Target, a DUF1292 domain-containing protein from Paenibacillus: MIAYGGTELKELRFERMEARIEPRDEQWIDVEVRFRLADGSVPPEGFEELSALLICTHDGEIFDIVPQDEGRDCEFRFTESEKQQLRSFYEREVRHRIG

Starting binder, a nanobody (VHH): ELQLVESGGGLVQAGGSLTVSCAASGFTSINSLMGWSRQAPGKERELVAAINDSGDTWYADTVKGRFTISRDNAKNTLYLQMNSLKPEDTAMYYCAKRHKYWGSLYYYWGQGTQVTVSG

This is the structural model for those sequences.
């Protein structure tokens, strides 16, 4: 994960990913992804419950991938490697459920 | 405290160009979707452009190819470059930030900047 202001922290590995699809409005669908952290991965200090939000268009394209703490926005970003783990899960297990 | 302040609006002739800016301060999160919305008199507000954390962009069909959204993270400023303006583009333009609490969506809005296209 990357802190707000550009400091890179240790890369996370996700496992046992599960998705909840929530159509939000005419423009966006939210895909909330919950997971366990693998191989001794730990979130940054102060996190209570790390999850991911995928902001998608109604045709199933991912527009944004952001971390959340207890379902709220936070001051962090995922790395490209972390985003790719979430994209791979989405394409494999979630995208066919949209639309 | 998040504040969004739009500027750069004005009167422009059809076919002309204009850039509007949004100065943002008090960011608590930068990984939410940001965008530009507009509202013409008697119409509903519509999202015209959006930009994500990685710089990927989305545009409404009515402005695609004419408008360009961009962001300068060092200045905490969002831009909308509007080219080939039409009278139909006349509206109040709002900088917007999408924010999520507990599955609820909230949008932060600035005061808006008026764009008027004559001709």
């Amino acid at each position: 994960m990357i802190a707000y202001g550009g400091t890179e922290l240790k890369e996370l590995r996700f496992e046992r990913m599960e998705a909840r699809i929530e159509p939000r409005d005419e423009q966006w669908i939210d895909v909330e992804v919950r997971f366990r952290l693998a191989d001794g991965s730990v979130p940054p200090e102060g996190f209570e419950e790390l999850s991911a939000l995928l902001i998608c268009t109604h045709d199933g394209e991912i527009f944004d991938i952001v971390p959340q703490d207890e379902g709220r926005d936070c001051e962090f970003r995922f790395t490209e490697s972390e985003k790719q783990q979430l994209r791979s899960f989405y394409e494999r297990e979630v995208r066919h459920r949209i639309g | 405290e998040l504040q969004l302040v739009e500027s750069g609006g004005g009167l422009v002739q059809a076919g002309g160009s204009l850039t509007v800016s949004c100065a943002a301060s008090g960011f608590t999160s930068i990984n939410s979707l940001m965008g530009w919305s507009r509202q013409a008199p008697g119409k509903e507000r519509e999202l015209v452009a959006a930009i994500n954390d990685s710089g990927d962009t989305w545009y409404a069909d009515t402005v695609k190819g004419r408008f360009t959204i961009s962001r300068d993270n060092a200045k905490n400023t969002l831009y909308l470059q509007m080219n080939s303006l039409k009278p139909e583009d006349t509206a109040m333009y709002y900088c917007a930030k999408r924010h999520k609490y507990w599955g609820s969506l909230y949008y932060y809005w600035g005061q808006g900047t008026q764009v008027t296209v004559s001709g």

Residues are numbered sequentially along each chain, without an antibody numbering scheme. The site on the target included a hydrophobic patch of Trp28, Ile55 and Phe63, a charged area around Arg24 and Asp30, and a loop running through Gly71, Arg72 and Asp73. The nanobody covered the patch with CDR1, CDR2 and framework Leu47, while CDR3 met the charged area and the loop. Every structure and outcome here came from computational prediction, and none was measured.

The first variant was W102S. In CDR3, Trp102 lay against target Arg72 and shared a backbone hydrogen bond with target Gly71. Predicted affinity was essentially unchanged, so the starting design remained the running best. Serine only grazed those residues, and two other contacts disappeared, including the salt bridge from binder Lys100 to target Asp30. The large ring apparently contributed less than its size suggested.

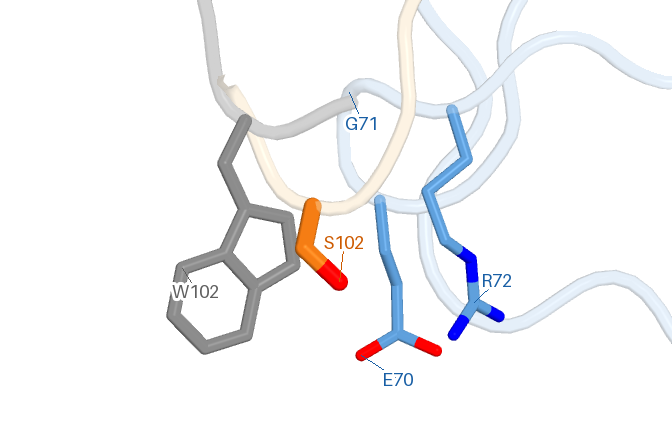
W102S, with the old side chain in gray, the new one in orange, and target Glu70, Gly71 and Arg72 in blue. The close-ups each come from a single predicted structure, whose polar contacts are dashed; the text follows the consensus of the predictions, so the two can differ.

F27I/I51V changed Phe27 in CDR1, which brushed target Glu75, and Ile51 in CDR2, which brushed target Phe63. The pair made no real difference to predicted binding and was dropped. Ile27 just reached target Tyr4 and Val51 stayed at the edge of Phe63, so both positions were probably too peripheral for these swaps to matter.

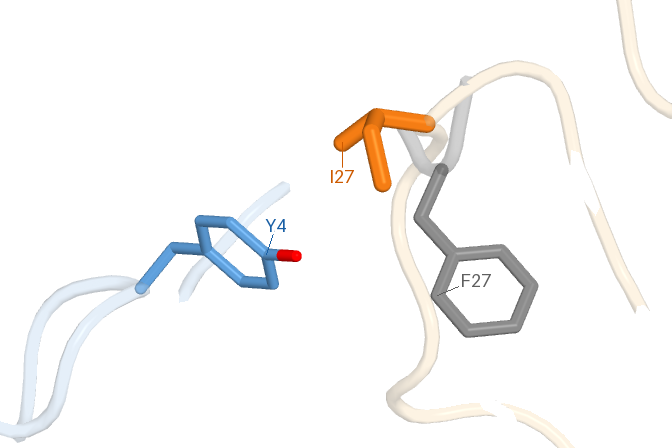
F27I beside target Tyr4.

In I30W/N52M, the binder gave up Ile30, which rested on target Tyr4, and Asn52, which sat against target Phe63 and Asp64 and hydrogen-bonded to the Phe63 backbone. This was a far poorer predicted binder and was discarded. It could not be placed reliably on the target, leaving no new contacts to interpret. Tryptophan may have been too bulky, and a methionine side chain cannot reproduce asparagine's hydrogen bond, but neither mutation was tried alone.

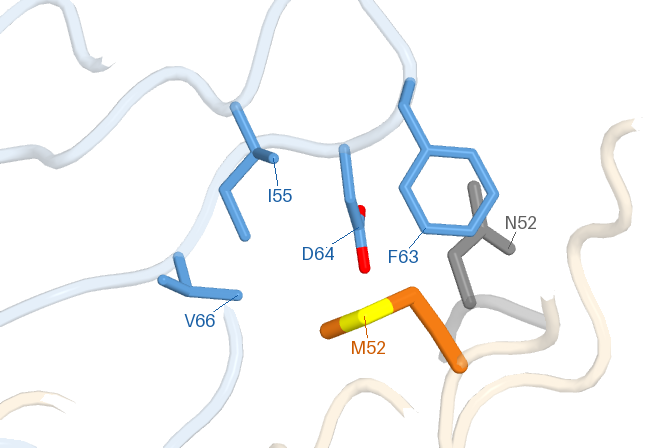
N52M among target Ile55, Phe63, Asp64 and Val66.

T28S removed a methyl group from a CDR1 threonine in marginal contact with target Glu75. Predicted affinity stayed level, and Thr28 was retained. The serine settled against target Tyr4, a contact that seemed to add little.

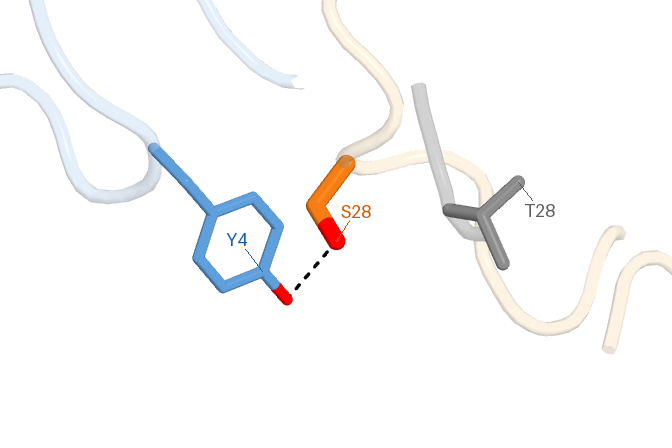
T28S near target Tyr4, with the old binder superimposed on the new pose.

K100N replaced a CDR3 lysine that formed salt bridges with target Asp30 and Glu32, lay near the positive charge of target Arg24, and hydrogen-bonded through its backbone to target Asp73. The mutation was predicted to strengthen binding, and this variant became the running best. Asn100 kept the backbone bonds, while the salt bridges and the like-charge pairing went away, as did the packing of binder His99 on Asp73. Relief from repulsion by Arg24 may have outweighed the salt bridges, which often yield little once the cost of stripping water from the charges is paid.

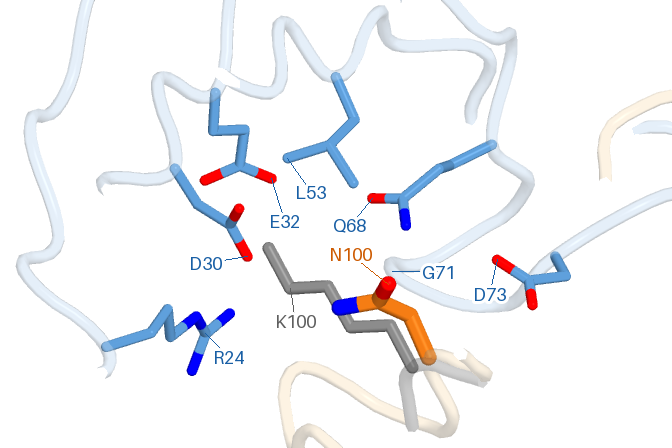
K100N with surrounding target residues, including Arg24, Asp30, Glu32 and Asp73.

W58Y/Y101G altered two binder aromatics: Trp58 in CDR2, which covered target Gln27 and Phe63, and Tyr101 in CDR3, which leaned on target Arg72. Predicted affinity was lower, so neither mutation was kept. Tyr58 held Phe63 but lost Gln27, and Gly101 hardly reached the target. Binder Trp102 and Gly103 also lost contacts with target Glu70 and Gly71, respectively. The smaller ring at 58, a looser CDR3, or both could have been responsible.

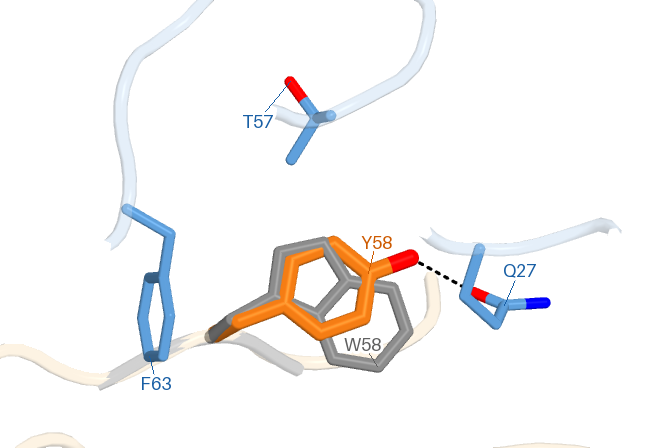
W58Y next to target Gln27, Thr57 and Phe63.

N31Y put a ring on CDR1 where Asn31, in the running best, only skimmed target Arg77. The variant was about equal as a predicted binder and was set aside. Tyr31 made fuller contact with Arg77, but that extra surface apparently brought no net gain.

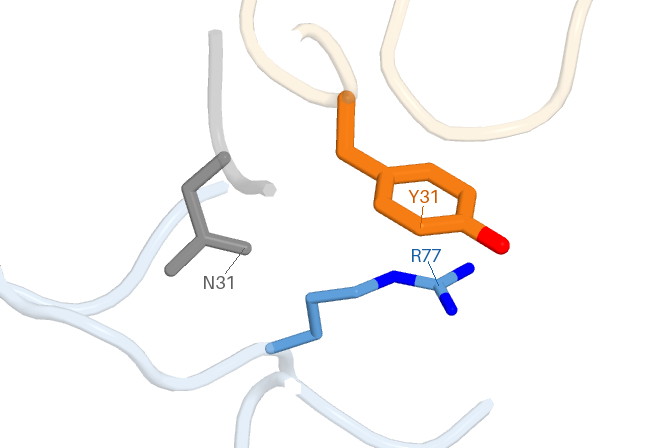
N31Y beside target Arg77, with the old binder overlaid on the new pose.

I30V shortened the CDR1 side chain lying on target Tyr4. Predicted binding held steady, and the running best stood. Valine still reached Tyr4, as might be expected of such a similar branched residue.

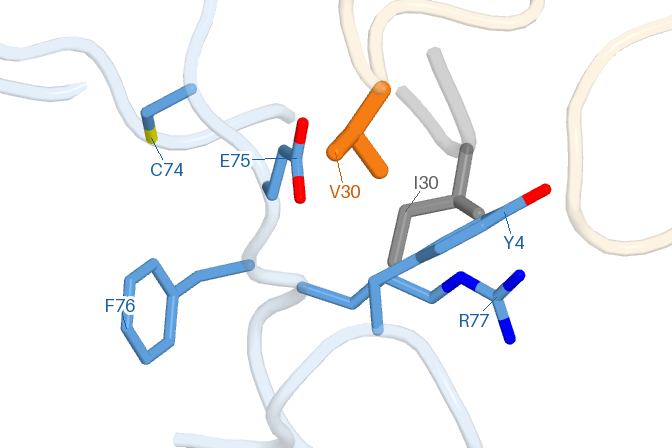
I30V with target Tyr4 and Cys74 through Arg77, the old binder aligned to the new pose.

I30S exchanged the same isoleucine, with its contact to target Tyr4, for a small polar residue. There was no appreciable shift in predicted affinity, and Ile30 stayed. Serine had almost no contact with Tyr4, suggesting that hydrophobic packing from this position was dispensable.

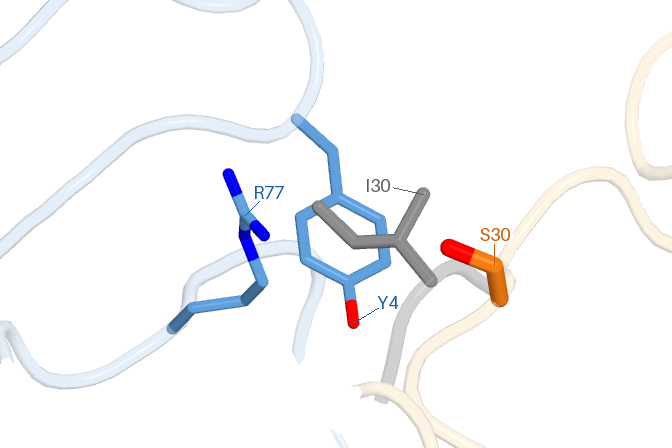
I30S near target Tyr4 and Arg77.

With I51Y, a CDR2 residue at the fringe of target Phe63 became aromatic. This was predicted neither to strengthen nor to weaken binding, and it was not adopted. Tyrosine engaged Phe63 no more than isoleucine had, probably because the side chain was not directed into the interface.

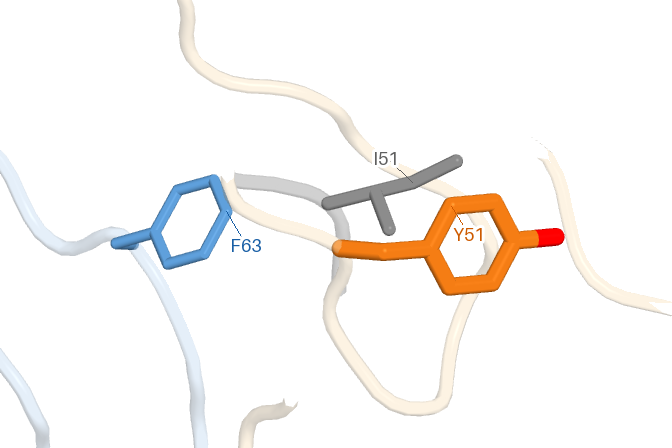
I51Y and target Phe63.

R98K changed a CDR3 arginine that paired with target Asp30, lay against target Ile55 and sat close to target Arg24. The swap was predicted to weaken binding and was rejected. Lys98 kept both the salt bridge and the Ile55 contact and also touched target Trp28, but contacts shifted elsewhere. Binder Trp102 left target Arg72 for Arg20 and Gly71, binder Gly103 lost its hydrogen bond to target Arg24, and binder Asp53 lost its salt bridge to target Arg77. Positive charge alone seemed insufficient, and arginine's longer reach and flat guanidinium group may have helped position CDR3.

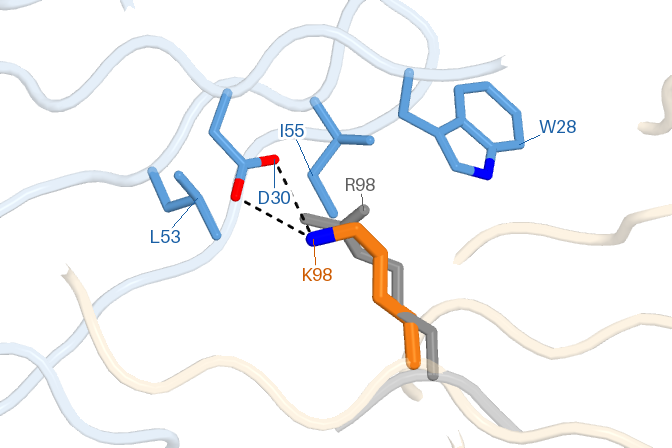
R98K among target Trp28, Asp30, Leu53 and Ile55.

W102Y/L105H also fell in CDR3, where Trp102 contacted target Glu70, Gly71 and Arg72, and Leu105 rested on target Arg24. Predicted affinity was comparable to that of the running best, which was retained. Tyr102 preserved the Gly71 backbone bond and the Arg72 contact, and His105 still met Arg24. Binder Asn100 gained contacts while binder Gly103 and Tyr107 lost hydrogen bonds, changes that may have offset one another.

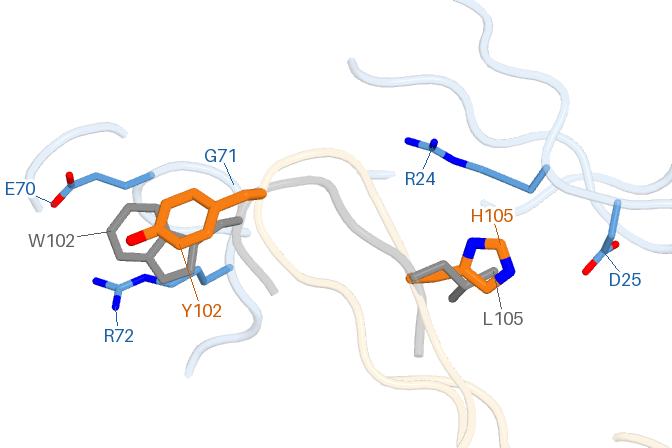
W102Y/L105H with target Arg24, Asp25, Glu70, Gly71 and Arg72.

N31Y/D53T involved two binder residues near target Arg77: Asn31 touched it lightly, while Asp53 in CDR2 pressed against it in a salt bridge. The result was a better predicted binder, and both mutations entered the running best. Tyr31 now lay on target Tyr4. Thr53 hydrogen-bonded to target Asp64 through both backbone and side chain, and fitted against Asp64 and Val66. Since N31Y alone had been neutral, D53T probably drove the gain, though the two may have cooperated. A neutral hydroxyl can bond to a carboxylate that aspartate would repel, and threonine's methyl group suits a neighboring valine.

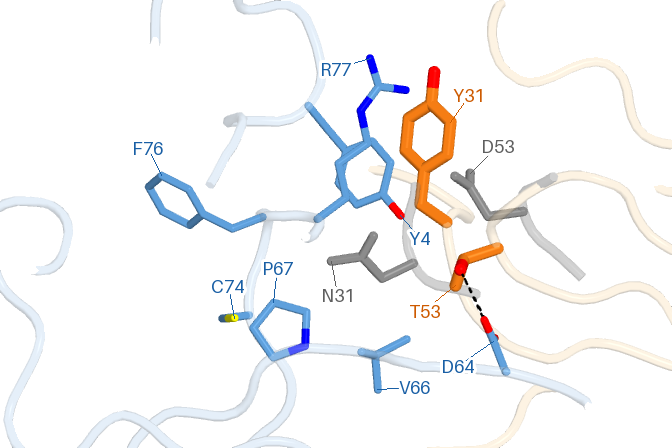
N31Y/D53T with nearby target residues, including Tyr4, Asp64, Val66 and Arg77.

L105P introduced proline at the CDR3 leucine adjoining target Arg24. Predicted binding was much the same, and leucine was kept. Proline maintained the contact, as histidine had, so this position seemed undemanding about side-chain shape.

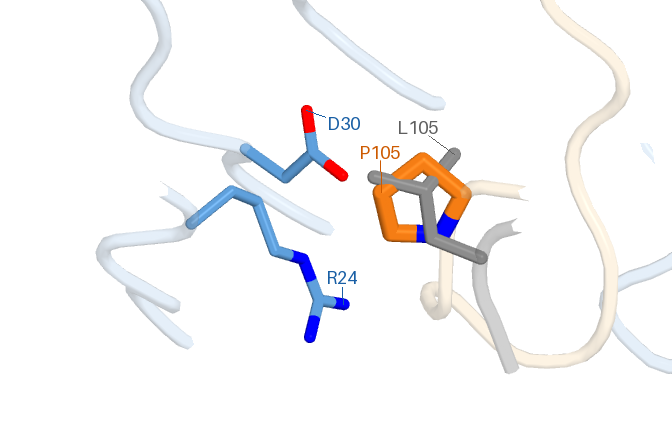
L105P beside target Arg24 and Asp30.

D56G/R98L removed two binder charges. Asp56 in CDR2 scarcely contacted target Phe63, whereas Arg98 held its salt bridge to target Asp30 and its contact with Ile55. Predicted affinity was much lower, and the variant was discarded. Gly56 remained peripheral, and Leu98 lay on target Trp28 with no way to pair with Asp30. Binder Leu33 lost Trp28, and binder Trp102 moved from target Glu70 and Arg72 to Arg20 and Glu32. Given R98K, losing the arginine was the likelier cause, although an effect of glycine on CDR2 could not be excluded.

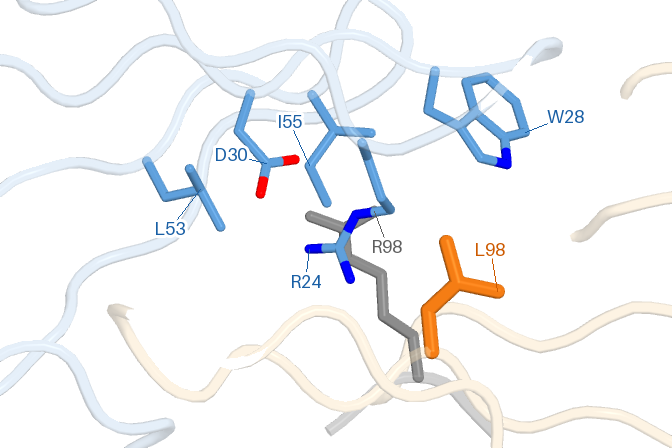
R98L among target Arg24, Trp28, Asp30, Leu53 and Ile55.

L33S replaced the CDR1 leucine nestled among target Trp28, Ile55 and Phe63. It gave a poorer predicted binder and was not carried forward. Ser33 formed a hydrogen bond to target Asp64 but gave up the hydrophobic contacts, and the polar bond presumably could not make up for leaving that patch poorly covered.

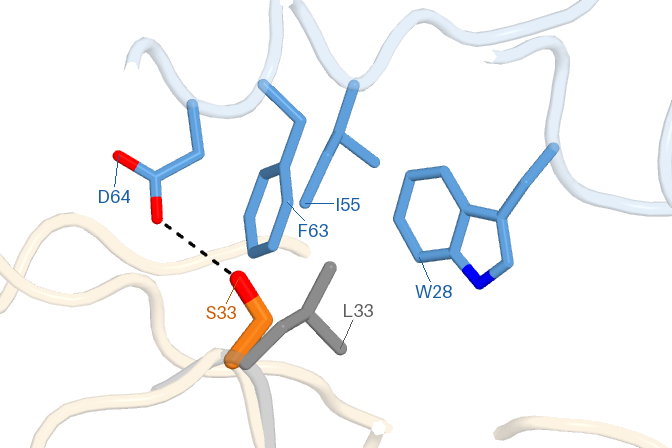
L33S with target Trp28, Ile55, Phe63 and Asp64.

Y31F took the hydroxyl off binder Tyr31, which sat against target Tyr4. Predicted affinity hardly moved, so tyrosine remained. Phe31 touched target Glu75, Phe76 and Arg77 as well as Tyr4, and binder Ser29 also reached Tyr4. The hydroxyl appeared unnecessary, and the wider contact brought no evident benefit.

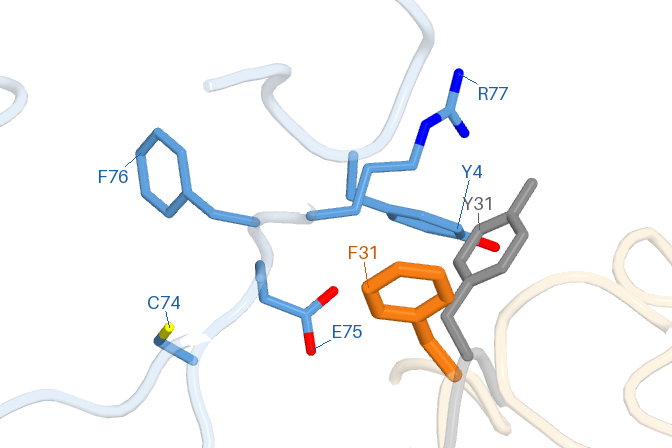
Y31F near target Tyr4 and Cys74 through Arg77.

L33I moved the branch point of the binder side chain that contacted target Trp28, Ile55 and Phe63. The two isomers were similar predicted binders, and Leu33 stayed. Ile33 kept Ile55 and Phe63 and traded Trp28 for target Asp64, while binder Thr53 lost touch with target Val66. Taken with the serine result, this suggested that hydrophobic bulk mattered more here than exact shape.

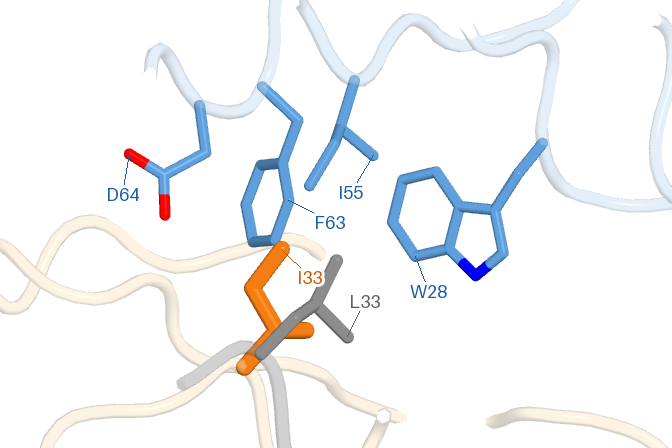
L33I against target Trp28, Ile55, Phe63 and Asp64.

The best design overall carried N31Y/D53T/K100N. It was a far better predicted binder than the starting nanobody, and its interface was modelled with confidence.

Final sequence: ELQLVESGGGLVQAGGSLTVSCAASGFTSIYSLMGWSRQAPGKERELVAAINTSGDTWYADTVKGRFTISRDNAKNTLYLQMNSLKPEDTAMYYCAKRHNYWGSLYYYWGQGTQVTVSG

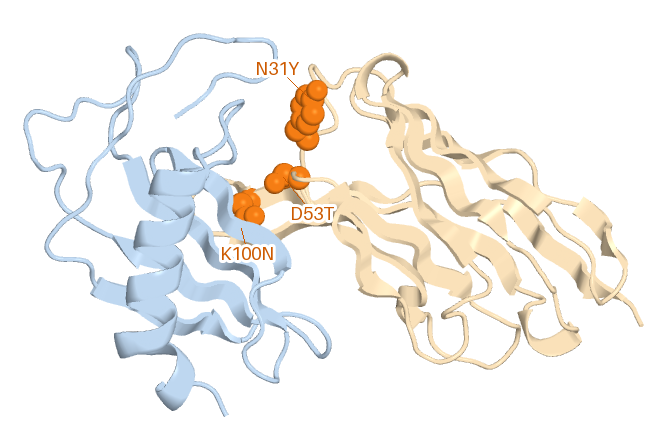
The whole final complex, with the target in pale blue, the binder in pale orange and the N31Y/D53T/K100N side chains as orange spheres.

The predictions favored a binder that covered the target's Trp28, Ile55 and Phe63 patch with leucine or isoleucine at position 33, alongside binder Leu47, Ala50 and Trp58. In CDR3 they favored arginine at 98, paired with target Asp30, and neutral asparagine over lysine at 100, with backbone hydrogen bonds tying the loop to target Gly71 and Asp73. In CDR2 they favored threonine at 53, bonded to target Asp64, though it was only seen together with an aromatic residue at 31. Binder positions 27, 28, 51, 102 and 105 tolerated the replacements tried, and position 30 accepted smaller residues.

The changes to avoid, as predicted, were a small polar residue at 33 and the loss of Arg98, even to lysine. Binder Asn52, Asp56, Trp58 and Tyr101 were safest left alone, and position 30 kept free of bulk, although that evidence came only from paired mutations.